# Antibody variants against a DUF4160 domain-containing protein

Target, from Butyrivibrio proteoclasticus: MPSFPNLLGFKIFIWSNEGCPLEPAHIHVTDNIPSKNATKFWILSNGKVELASNGSHLSEKDLSRLKRALEDYTDVYVAKWEAYHNVKATFHDKMN

Starting antibody Fv, numbered sequentially along each chain: VH: QVQLVESGGGLVKPGGSLRLSCVSSGFLLNILYISWVRQAPGGGLEWVANIDGESGTVYYVDSVKGRFTSSRDNTKNSLFLQLNSLRAEDTGIYYCTRLGFFTSNWGQGTLVTVSS VL: DVVLTQSPLSLPVILGQPASISCRSSQSLVNSYGYNLLNWFQQRPGQSPRRLIYKASNRASGVPERFSGSGSGTDFTLEISRVEAEDVGIYYCMQNVQNPWTFGQGTKVEIK

The predicted pose of the binder on its target:
Amino acid sequence: MPSFPNLLGFKIFIWSNEGCPLEPAHIHVTDNIPSKNATKFWILSNGKVELASNGSHLSEKDLSRLKRALEDYTDVYVAKWEAYHNVKATFHDKMN
Amino acid sequence: QVQLVESGGGLVKPGGSLRLSCVSSGFLLNILYISWVRQAPGGGLEWVANIDGESGTVYYVDSVKGRFTSSRDNTKNSLFLQLNSLRAEDTGIYYCTRLGFFTSNWGQGTLVTVSS
Amino acid sequence: DVVLTQSPLSLPVILGQPASISCRSSQSLVNSYGYNLLNWFQQRPGQSPRRLIYKASNRASGVPERFSGSGSGTDFTLEISRVEAEDVGIYYCMQNVQNPWTFGQGTKVEIK
């Protein structure tokens, strides 16, 4: 499970989805213990992020702050995503 | 918003030394892939050093290998390039730059002149 | 080293007309993931370079739609659909598939 330096006090990580089709590139965020149900952001093809789910139950204020902070590092997140899964990333805004 | 600001250029005699600095605002340099690029008089561009922020590994172009050394100070979010044994062909504008998956950022450059 | 050859090296243009710049690589620019790691940069007079196109055909954020990139493997093209006065400058292709990363020689675009 790749992890990254914390942003705004939140843990940032990539979770493995064994037994599922590989999803578009995404990153998980939690203020607690990392889990597969932690708050999830899609990484978009332009390097922006979009909230997919809020399993860590973060406030709207924190989600907004995280969105802006995460977008400064999507270059790193996608690179590690591809390396971890050993595939070319797909992006939520381009899959459909 | 991201800014990269270079400094430390100047006029120096052949065989001399300079230390270039790159200060980042808005990014943590220690997790990014950062580069030094120089532009010769007449416009040619050359990637001089590539620094993997995660591993700390540095690739130097052969023409500067053994003479140039990169380092960083994470407490100041700064990257440095030590230029030793300078030659006339090292003259140019030195840019600190980032080339990411989606984005690219360049500083304004700092002029290095190597002349008698 | 990967050698990138641009054509033409000087490109006088007429405002409102299309322009095209070619970049040819001495070897394939496709990485292990299947990306074509060819970039196009613009350097306006007195400014630092800025990236226009990455991965052969993706426009960078804030780049006008009149700029487009195409090609794969060893042959790549930058197109400006309708040249504007602000497009004056030098255009470089650049590869980051292997070290040392290398630039083409540059194409100087100027208004007739």
């Amino acid at each position: 499970m790749p992890s990254f330096p914390n942003l705004l006090g939140f843990k940032i990580f990539i979770w493995s989805n064994e037994g599922c089709p590989l999803e578009p590139a995404h990153i998980h965020v939690t203020d607690n213990i990392p889990s597969k149900n932690a708050t999830k952001f899609w990484i978009l093809s332009n390097g922006k992020v979009e909230l997919a789910s809020n399993g860590s139950h973060l406030s709207e204020k924190d989600l907004s702050r995280l969105k802006r902070a995460l977008e400064d590092y999507t270059d790193v997140y996608v690179a590690k995503w591809e390396a971890y899964h050993n595939v070319k990333a797909t992006f939520h805004d381009k899959m459909n | 918003q991201v800014q990269l600001v270079e400094s430390g250029g100047g006029l120096v005699k052949p065989g001399g030394s300079l230390r270039l600095s790159c200060v980042s605002s808005g990014f943590l340099l220690n997790i990014l892939y950062i580069s030094w690029v120089r532009q010769a008089p007449g416009g040619g561009l050359e990637w001089v050093a590539n620094i993997d922020g995660e591993s700390g590994t540095v690739y130097y172009v052969d023409s500067v290998k053994g003479r140039f050394t990169s380092s960083r100070d994470n407490t100041k979010n700064s990257l440095f390039l030590q230029l030793n044994s300078l030659r006339a062909e090292d003259t140019g504008i030195y840019y600190c730059t980032r080339l990411g998956f989606f984005t690219s950022n360049w500083g304004q450059g700092t002029l290095v002149t190597v002349s008698s | 080293d990967v050698v990138l050859t641009q054509s033409p090296l000087s490109l006088p243009v007429i405002l409102g007309q299309p322009a095209s710049i070619s970049c040819r690589s001495s070897q394939s620019l496709v990485n292990s993931y299947g990306y074509n790691l060819l970039n196009w940069f613009q350097q306006r007079p007195g400014q630092s370079p800025r990236r226009l196109i990455y991965k052969a055909s993706n426009r960078a954020s804030g780049v006008p739609e009149r700029f487009s990139g195409s090609g794969s493997g060893t042959d790549f093209t930058l197109e400006i659909s309708r040249v504007e006065a602000e497009d004056v400058g030098i255009y470089y292709c650049m590869q980051n598939v292997q070290n040392p990363w290398t630039f083409g020689q540059g194409t100087k675009v100027e208004i007739k």

All structures are computed, and each change in binding reflects how a prediction rates the interface, with nothing measured.

## Heavy Ser55Gly/Phe101Tyr, light Tyr33Leu

This variant ranks higher than the start and becomes the template. In CDR-H3, heavy Tyr101 still lies against target Asp75, Val78 and Phe91, and its added hydroxyl hydrogen-bonds to target Glu82, a plausible source of the gain. That seems to outweigh losing its backbone bond to Asp75, light residue 33's contact with target Lys88, and heavy Glu54's salt bridge to target Lys80. Heavy position 55 makes no steady contact.

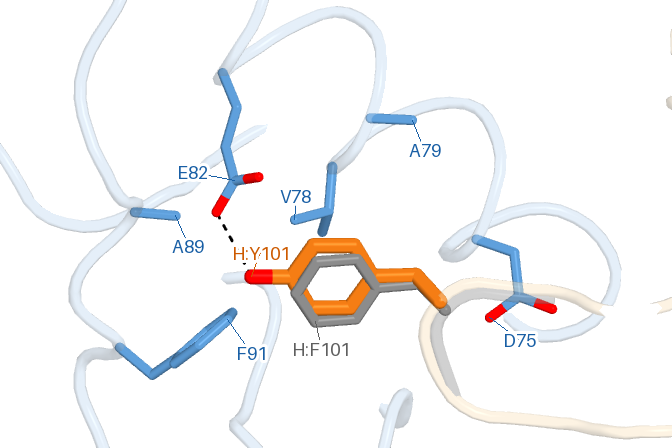
Heavy Phe101Tyr near Asp75, Val78, Glu82 and Phe91, with the old side chain gray, the new one orange and target residues blue. In every panel, a dashed line is a polar contact in that particular model; the text counts only contacts that most of the models share.

## Heavy Ile31Val/Tyr101Lys, light Leu33Asn/Tyr35Gln

The variant ranks far lower than the template, with no reliable binding arrangement predicted. Both tyrosines that bonded to target Glu82 are gone. Lysine could pair with that carboxylate, but offers no ring to cover target Val78 and Phe91.

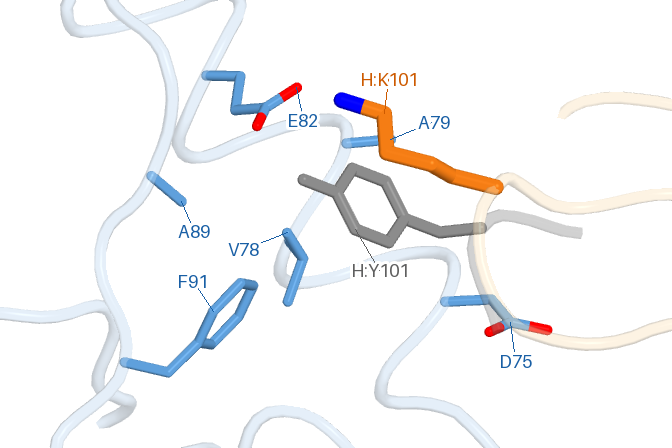
Heavy Tyr101Lys overlaid on the template's pose, near target Val78, Glu82 and Phe91.

## Heavy Tyr101Phe, light Leu33Phe

These substitutions are expected to hurt. Light Phe33, in CDR-L1, touches the same target residues as leucine: Glu82, Asn86 and Val87. Heavy Phe101 regains the backbone bond to target Asp75 but loses Glu82, suggesting that the hydroxyl matters.

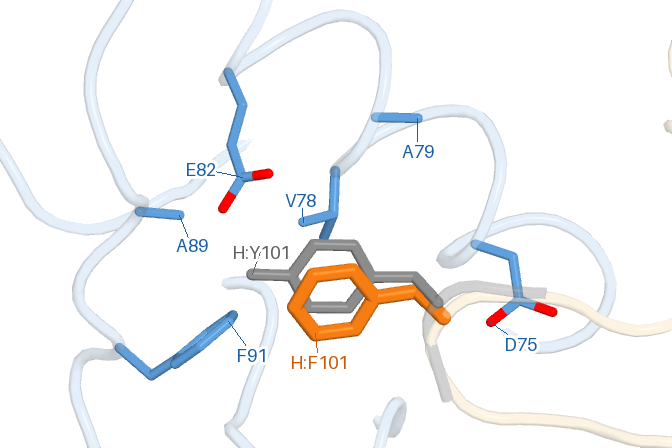
Heavy Tyr101Phe beside target Asp75, Val78, Glu82 and Phe91.

## Heavy Leu32Phe, light Asn96Asp

This pair is expected to help, and both substitutions enter the template. In CDR-H1, heavy Leu32 only grazed target Tyr73 and Val76, whereas the larger ring rests against both, probably burying more nonpolar surface. Light position 96 has no steady contact either way. Heavy Thr103 gains a backbone bond to target Asp75, while heavy Arg98 loses one to target Asp72's backbone.

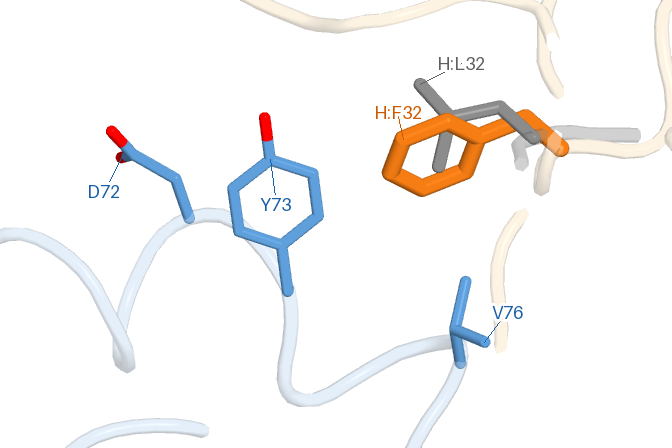
Heavy Leu32Phe beside target Asp72, Tyr73 and Val76.

## Heavy Phe102Val, light Tyr35Arg

A much weaker binder is expected, and its placement is uncertain. Heavy Phe102 sat among target Ile43, Ser45, Asn46, Gly47, Thr74, Asp75, Val78 and Phe91, a pocket valine is probably too short to fill. The light Tyr35 ring also disappears from beside target Glu82 and Lys88.

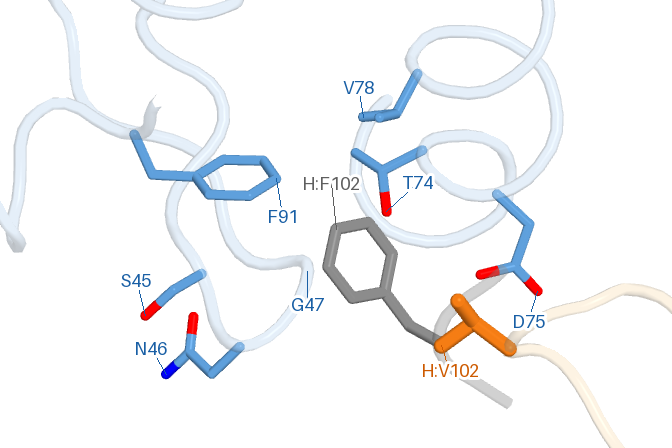
Heavy Phe102Val overlaid on the template's pose, near target Gly47, Thr74, Val78 and Phe91.

## Heavy Leu28Val/Thr103Ile, light Leu33Phe/Gly34Gln

The combination ranks far lower. Heavy Ile103 touches target Asp75 but loses both of threonine's hydrogen bonds to it, and light Gln34 loses glycine's backbone bond to target Lys88. Light Phe33 keeps leucine's contacts. New bonds from heavy Val28 to target Tyr73 and light Tyr54 to target Ser45 apparently cannot compensate.

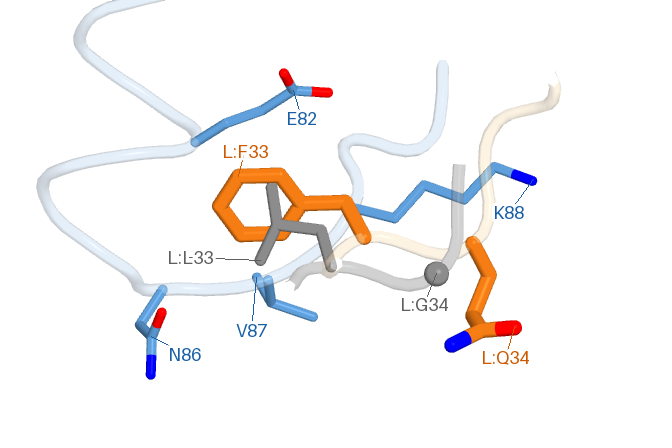
Light Leu33Phe/Gly34Gln beside target Glu82, Asn86, Val87 and Lys88.

## Heavy Leu28Thr/Tyr101Thr

This pair is expected to hurt badly. Heavy Thr28 adds a hydrogen bond to target Tyr73, but heavy Thr101 makes only a backbone bond to target Asp75, apparently too short to reach Val78, Glu82 or Phe91. Heavy Arg98's salt bridge to Asp75 also breaks.

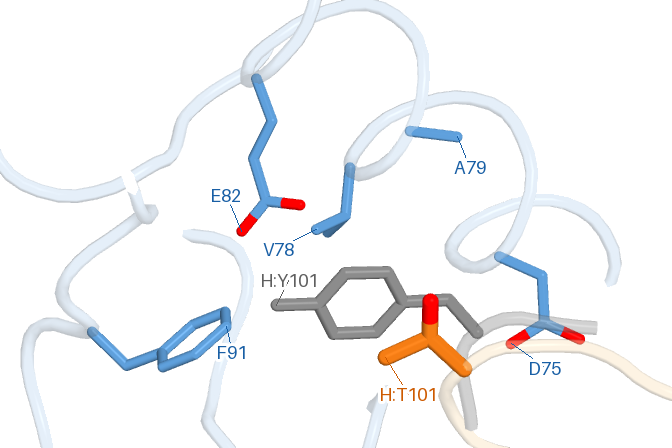
Heavy Tyr101Thr near target Asp75, Val78, Glu82 and Phe91.

## Heavy Arg98Asn/Tyr101Arg, light Leu33Trp

The variant ranks far below the template and has no dependable pose. Neutral asparagine cannot replace heavy Arg98's salt bridge to target Asp75, heavy position 101 loses its ring, and tryptophan may crowd the target loop at Asn86. Any of these could contribute.

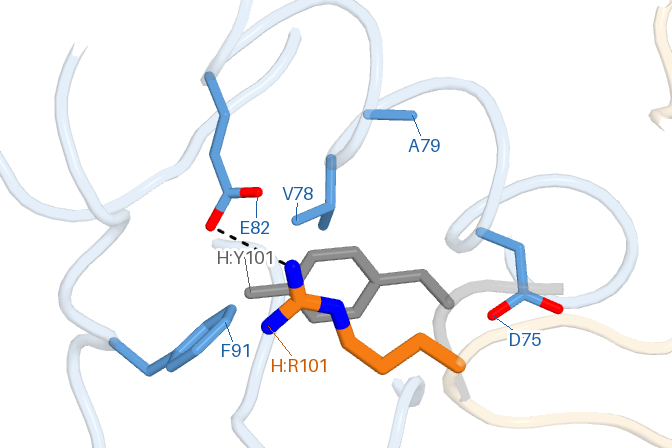
Heavy Tyr101Arg near target Asp75, Val78, Glu82 and Phe91.

## Heavy Phe102Val, light Gly34Leu

Predicted binding is far weaker, with no trustworthy arrangement. Valine again replaces the pocket-filling heavy Phe102, making it a common suspect. However, light Gly34 bonded through its backbone to target Lys88, and leucine may disturb that loop's shape.

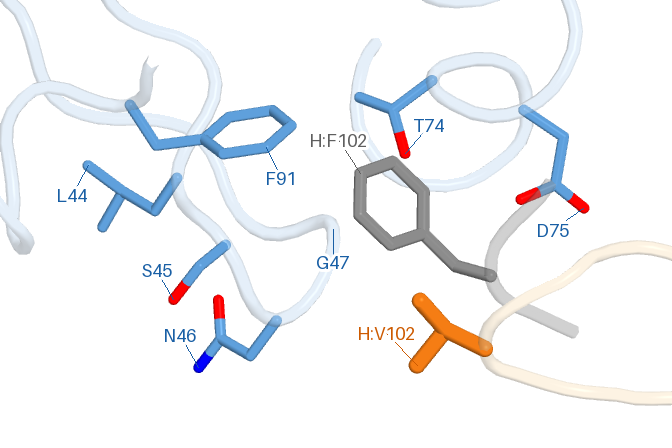
Heavy Phe102Val overlaid on the template's pose, near target Ser45, Gly47, Thr74 and Phe91.

## Heavy Ile31Val, light Asn31Ser/Leu33Tyr/Asp96Asn

This set ranks lower. The shorter heavy Val31 keeps target Pro5 and Tyr73 but loses Val76. Light Tyr33 gives up target Val87 while bonding to Glu82's backbone, and light positions 31 and 96 make no steady contact. Heavy Leu28, Tyr101 and Thr103 all gain contacts, so the interface does not clearly explain the drop.

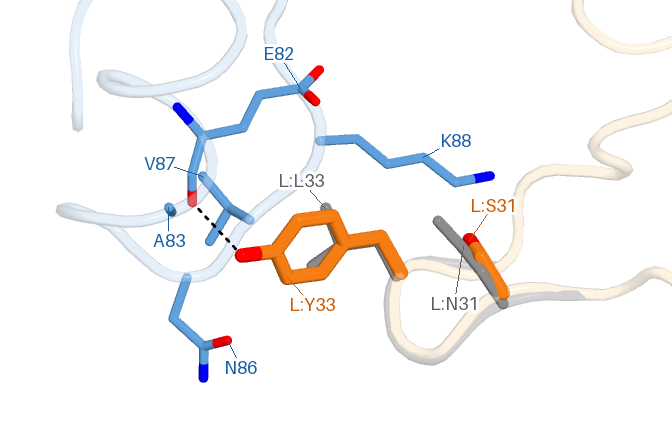
Light Asn31Ser/Leu33Tyr near target Glu82, Asn86 and Val87.

## Heavy Phe27Leu/Tyr101Phe, light Tyr35Leu

The result is expected to be a far weaker binder, and its position is unresolved. Heavy Phe27 only brushed target Tyr73. The other substitutions remove both hydroxyls that bonded to target Glu82, which seems the likelier cost.

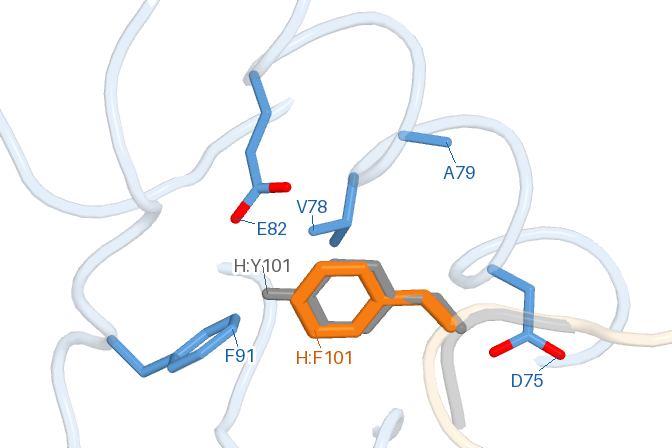
Heavy Tyr101Phe near target Val78, Glu82 and Phe91.

## Heavy Thr103Tyr, light Leu33Ser

Together these rank much lower, leaving the pose in doubt. Heavy Thr103 held target Asp75 through both backbone and side chain, a geometry tyrosine's distant hydroxyl is unlikely to reproduce. Serine also offers less surface than light Leu33 did to target Asn86 and Val87.

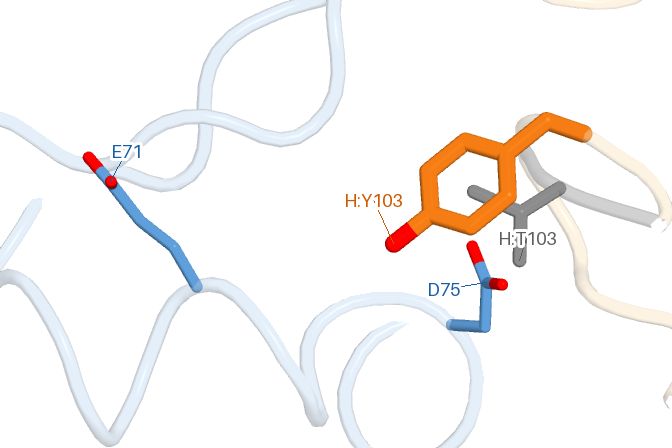
Heavy Thr103Tyr near target Glu71 and Asp75.

## Heavy Leu28Ile/Ile31Leu/Tyr33Arg, light Tyr35His

A stronger binder is expected, and all four substitutions join the template. Where leucine grazed target Tyr73, heavy Ile28 settles against it and adds a backbone hydrogen bond. Heavy Leu31 keeps target Pro5 and Tyr73 but loses Val76, and heavy position 33 has no steady contact. Light His35, another polar ring, preserves the bond to target Glu82 and the contact with Lys88. The closer fit at Tyr73 may help, though no substitution is isolated.

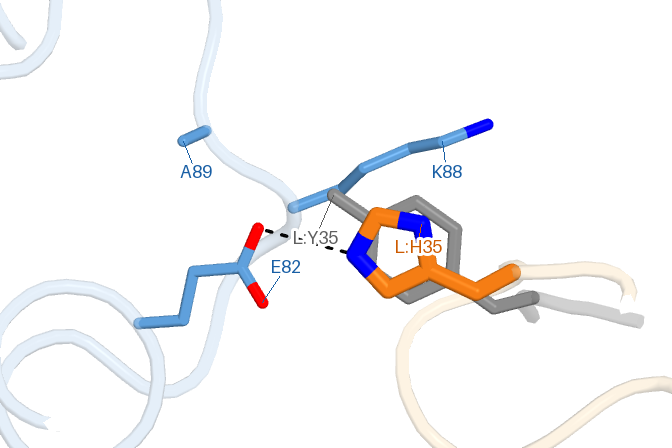
Light Tyr35His beside target Glu82, Lys88 and Ala89.

## Heavy Leu31Phe/Tyr101Phe

The variant ranks lower than the new template. Heavy Phe31 adds contact with target Val76. Heavy Phe101 keeps tyrosine's neighbors but loses the hydrogen bonds to target Glu82 and Asp75, again suggesting that the ring alone is less suitable.

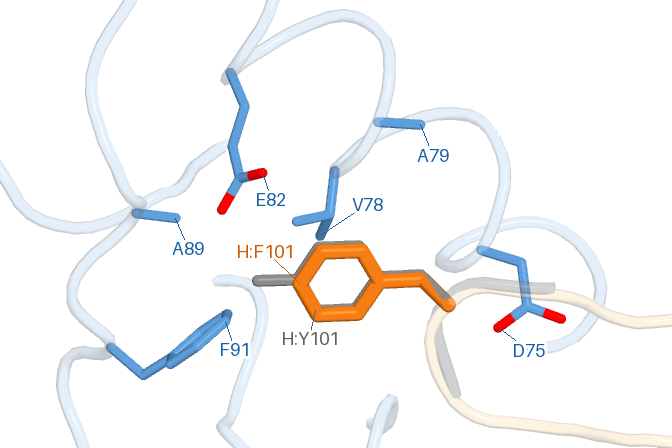
Heavy Tyr101Phe beside target Asp75, Val78, Glu82 and Phe91.

## Heavy Phe27Arg/Phe102Met, light Tyr54Lys

These substitutions are expected to hurt greatly, and no pose is convincing. Flexible methionine may fill heavy Phe102's pocket less well than a flat ring. The light framework residue Tyr54, which bonded to target Ser45's backbone, is also replaced, as is heavy Phe27 at the edge of target Tyr73.

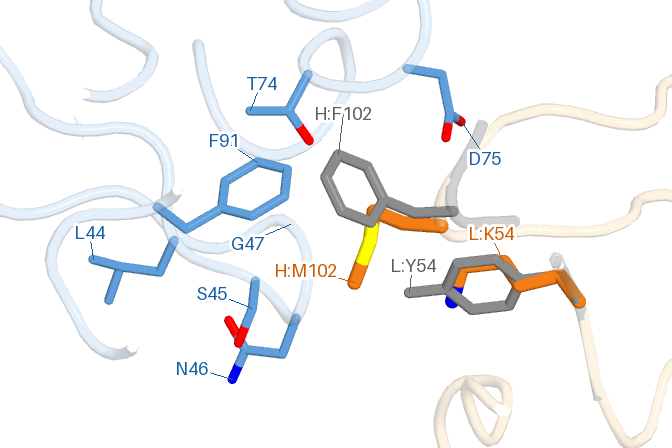
Heavy Phe102Met and light Tyr54Lys overlaid on the template's pose, near target Ser45, Asn46, Thr74 and Phe91.

## The final design

The best design carries heavy Leu28Ile/Ile31Leu/Leu32Phe/Tyr33Arg/Ser55Gly/Phe101Tyr and light Tyr33Leu/Tyr35His/Asn96Asp. It ranks far higher than the start, with a confidently predicted interface.

Its sequence: VH: QVQLVESGGGLVKPGGSLRLSCVSSGFILNLFRISWVRQAPGGGLEWVANIDGEGGTVYYVDSVKGRFTSSRDNTKNSLFLQLNSLRAEDTGIYYCTRLGYFTSNWGQGTLVTVSS VL: DVVLTQSPLSLPVILGQPASISCRSSQSLVNSLGHNLLNWFQQRPGQSPRRLIYKASNRASGVPERFSGSGSGTDFTLEISRVEAEDVGIYYCMQDVQNPWTFGQGTKVEIK

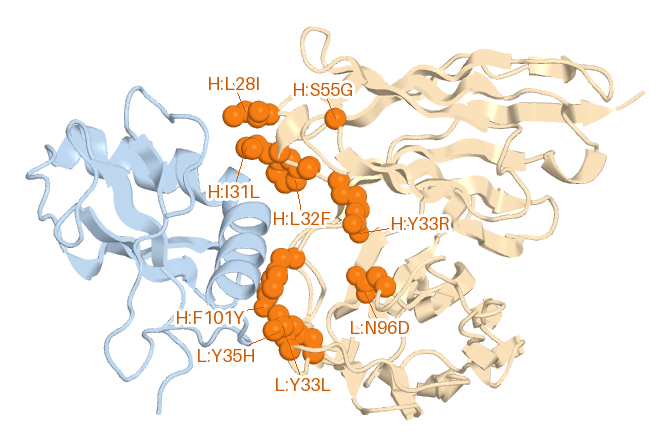
The final complex, with the target pale blue, the binder pale orange and side chains that differ from the start as orange spheres.

## What the target wants

The predictions favor a CDR-H3 gripping the target helix around Asp75. Heavy Phe102 fills the neighboring pocket, heavy Arg98 supplies a positive charge, and heavy Thr103 a compact hydrogen-bond donor. Target Glu82 suits polar rings at heavy 101 (tyrosine) and light 35 (histidine or tyrosine).

On the flanks, they favor nonpolar heavy Ile28, Leu31 and Phe32 around target Tyr73, and light Leu33 against target Asn86 and Val87. Light Gly34 and Tyr54 appear worth keeping for their hydrogen bonds.

They disfavor removing the ring at heavy 101 or 102, stripping hydrogen bonds from target Glu82, and replacing the partners of target Asp75. Because every variant combines substitutions, these preferences remain inferences.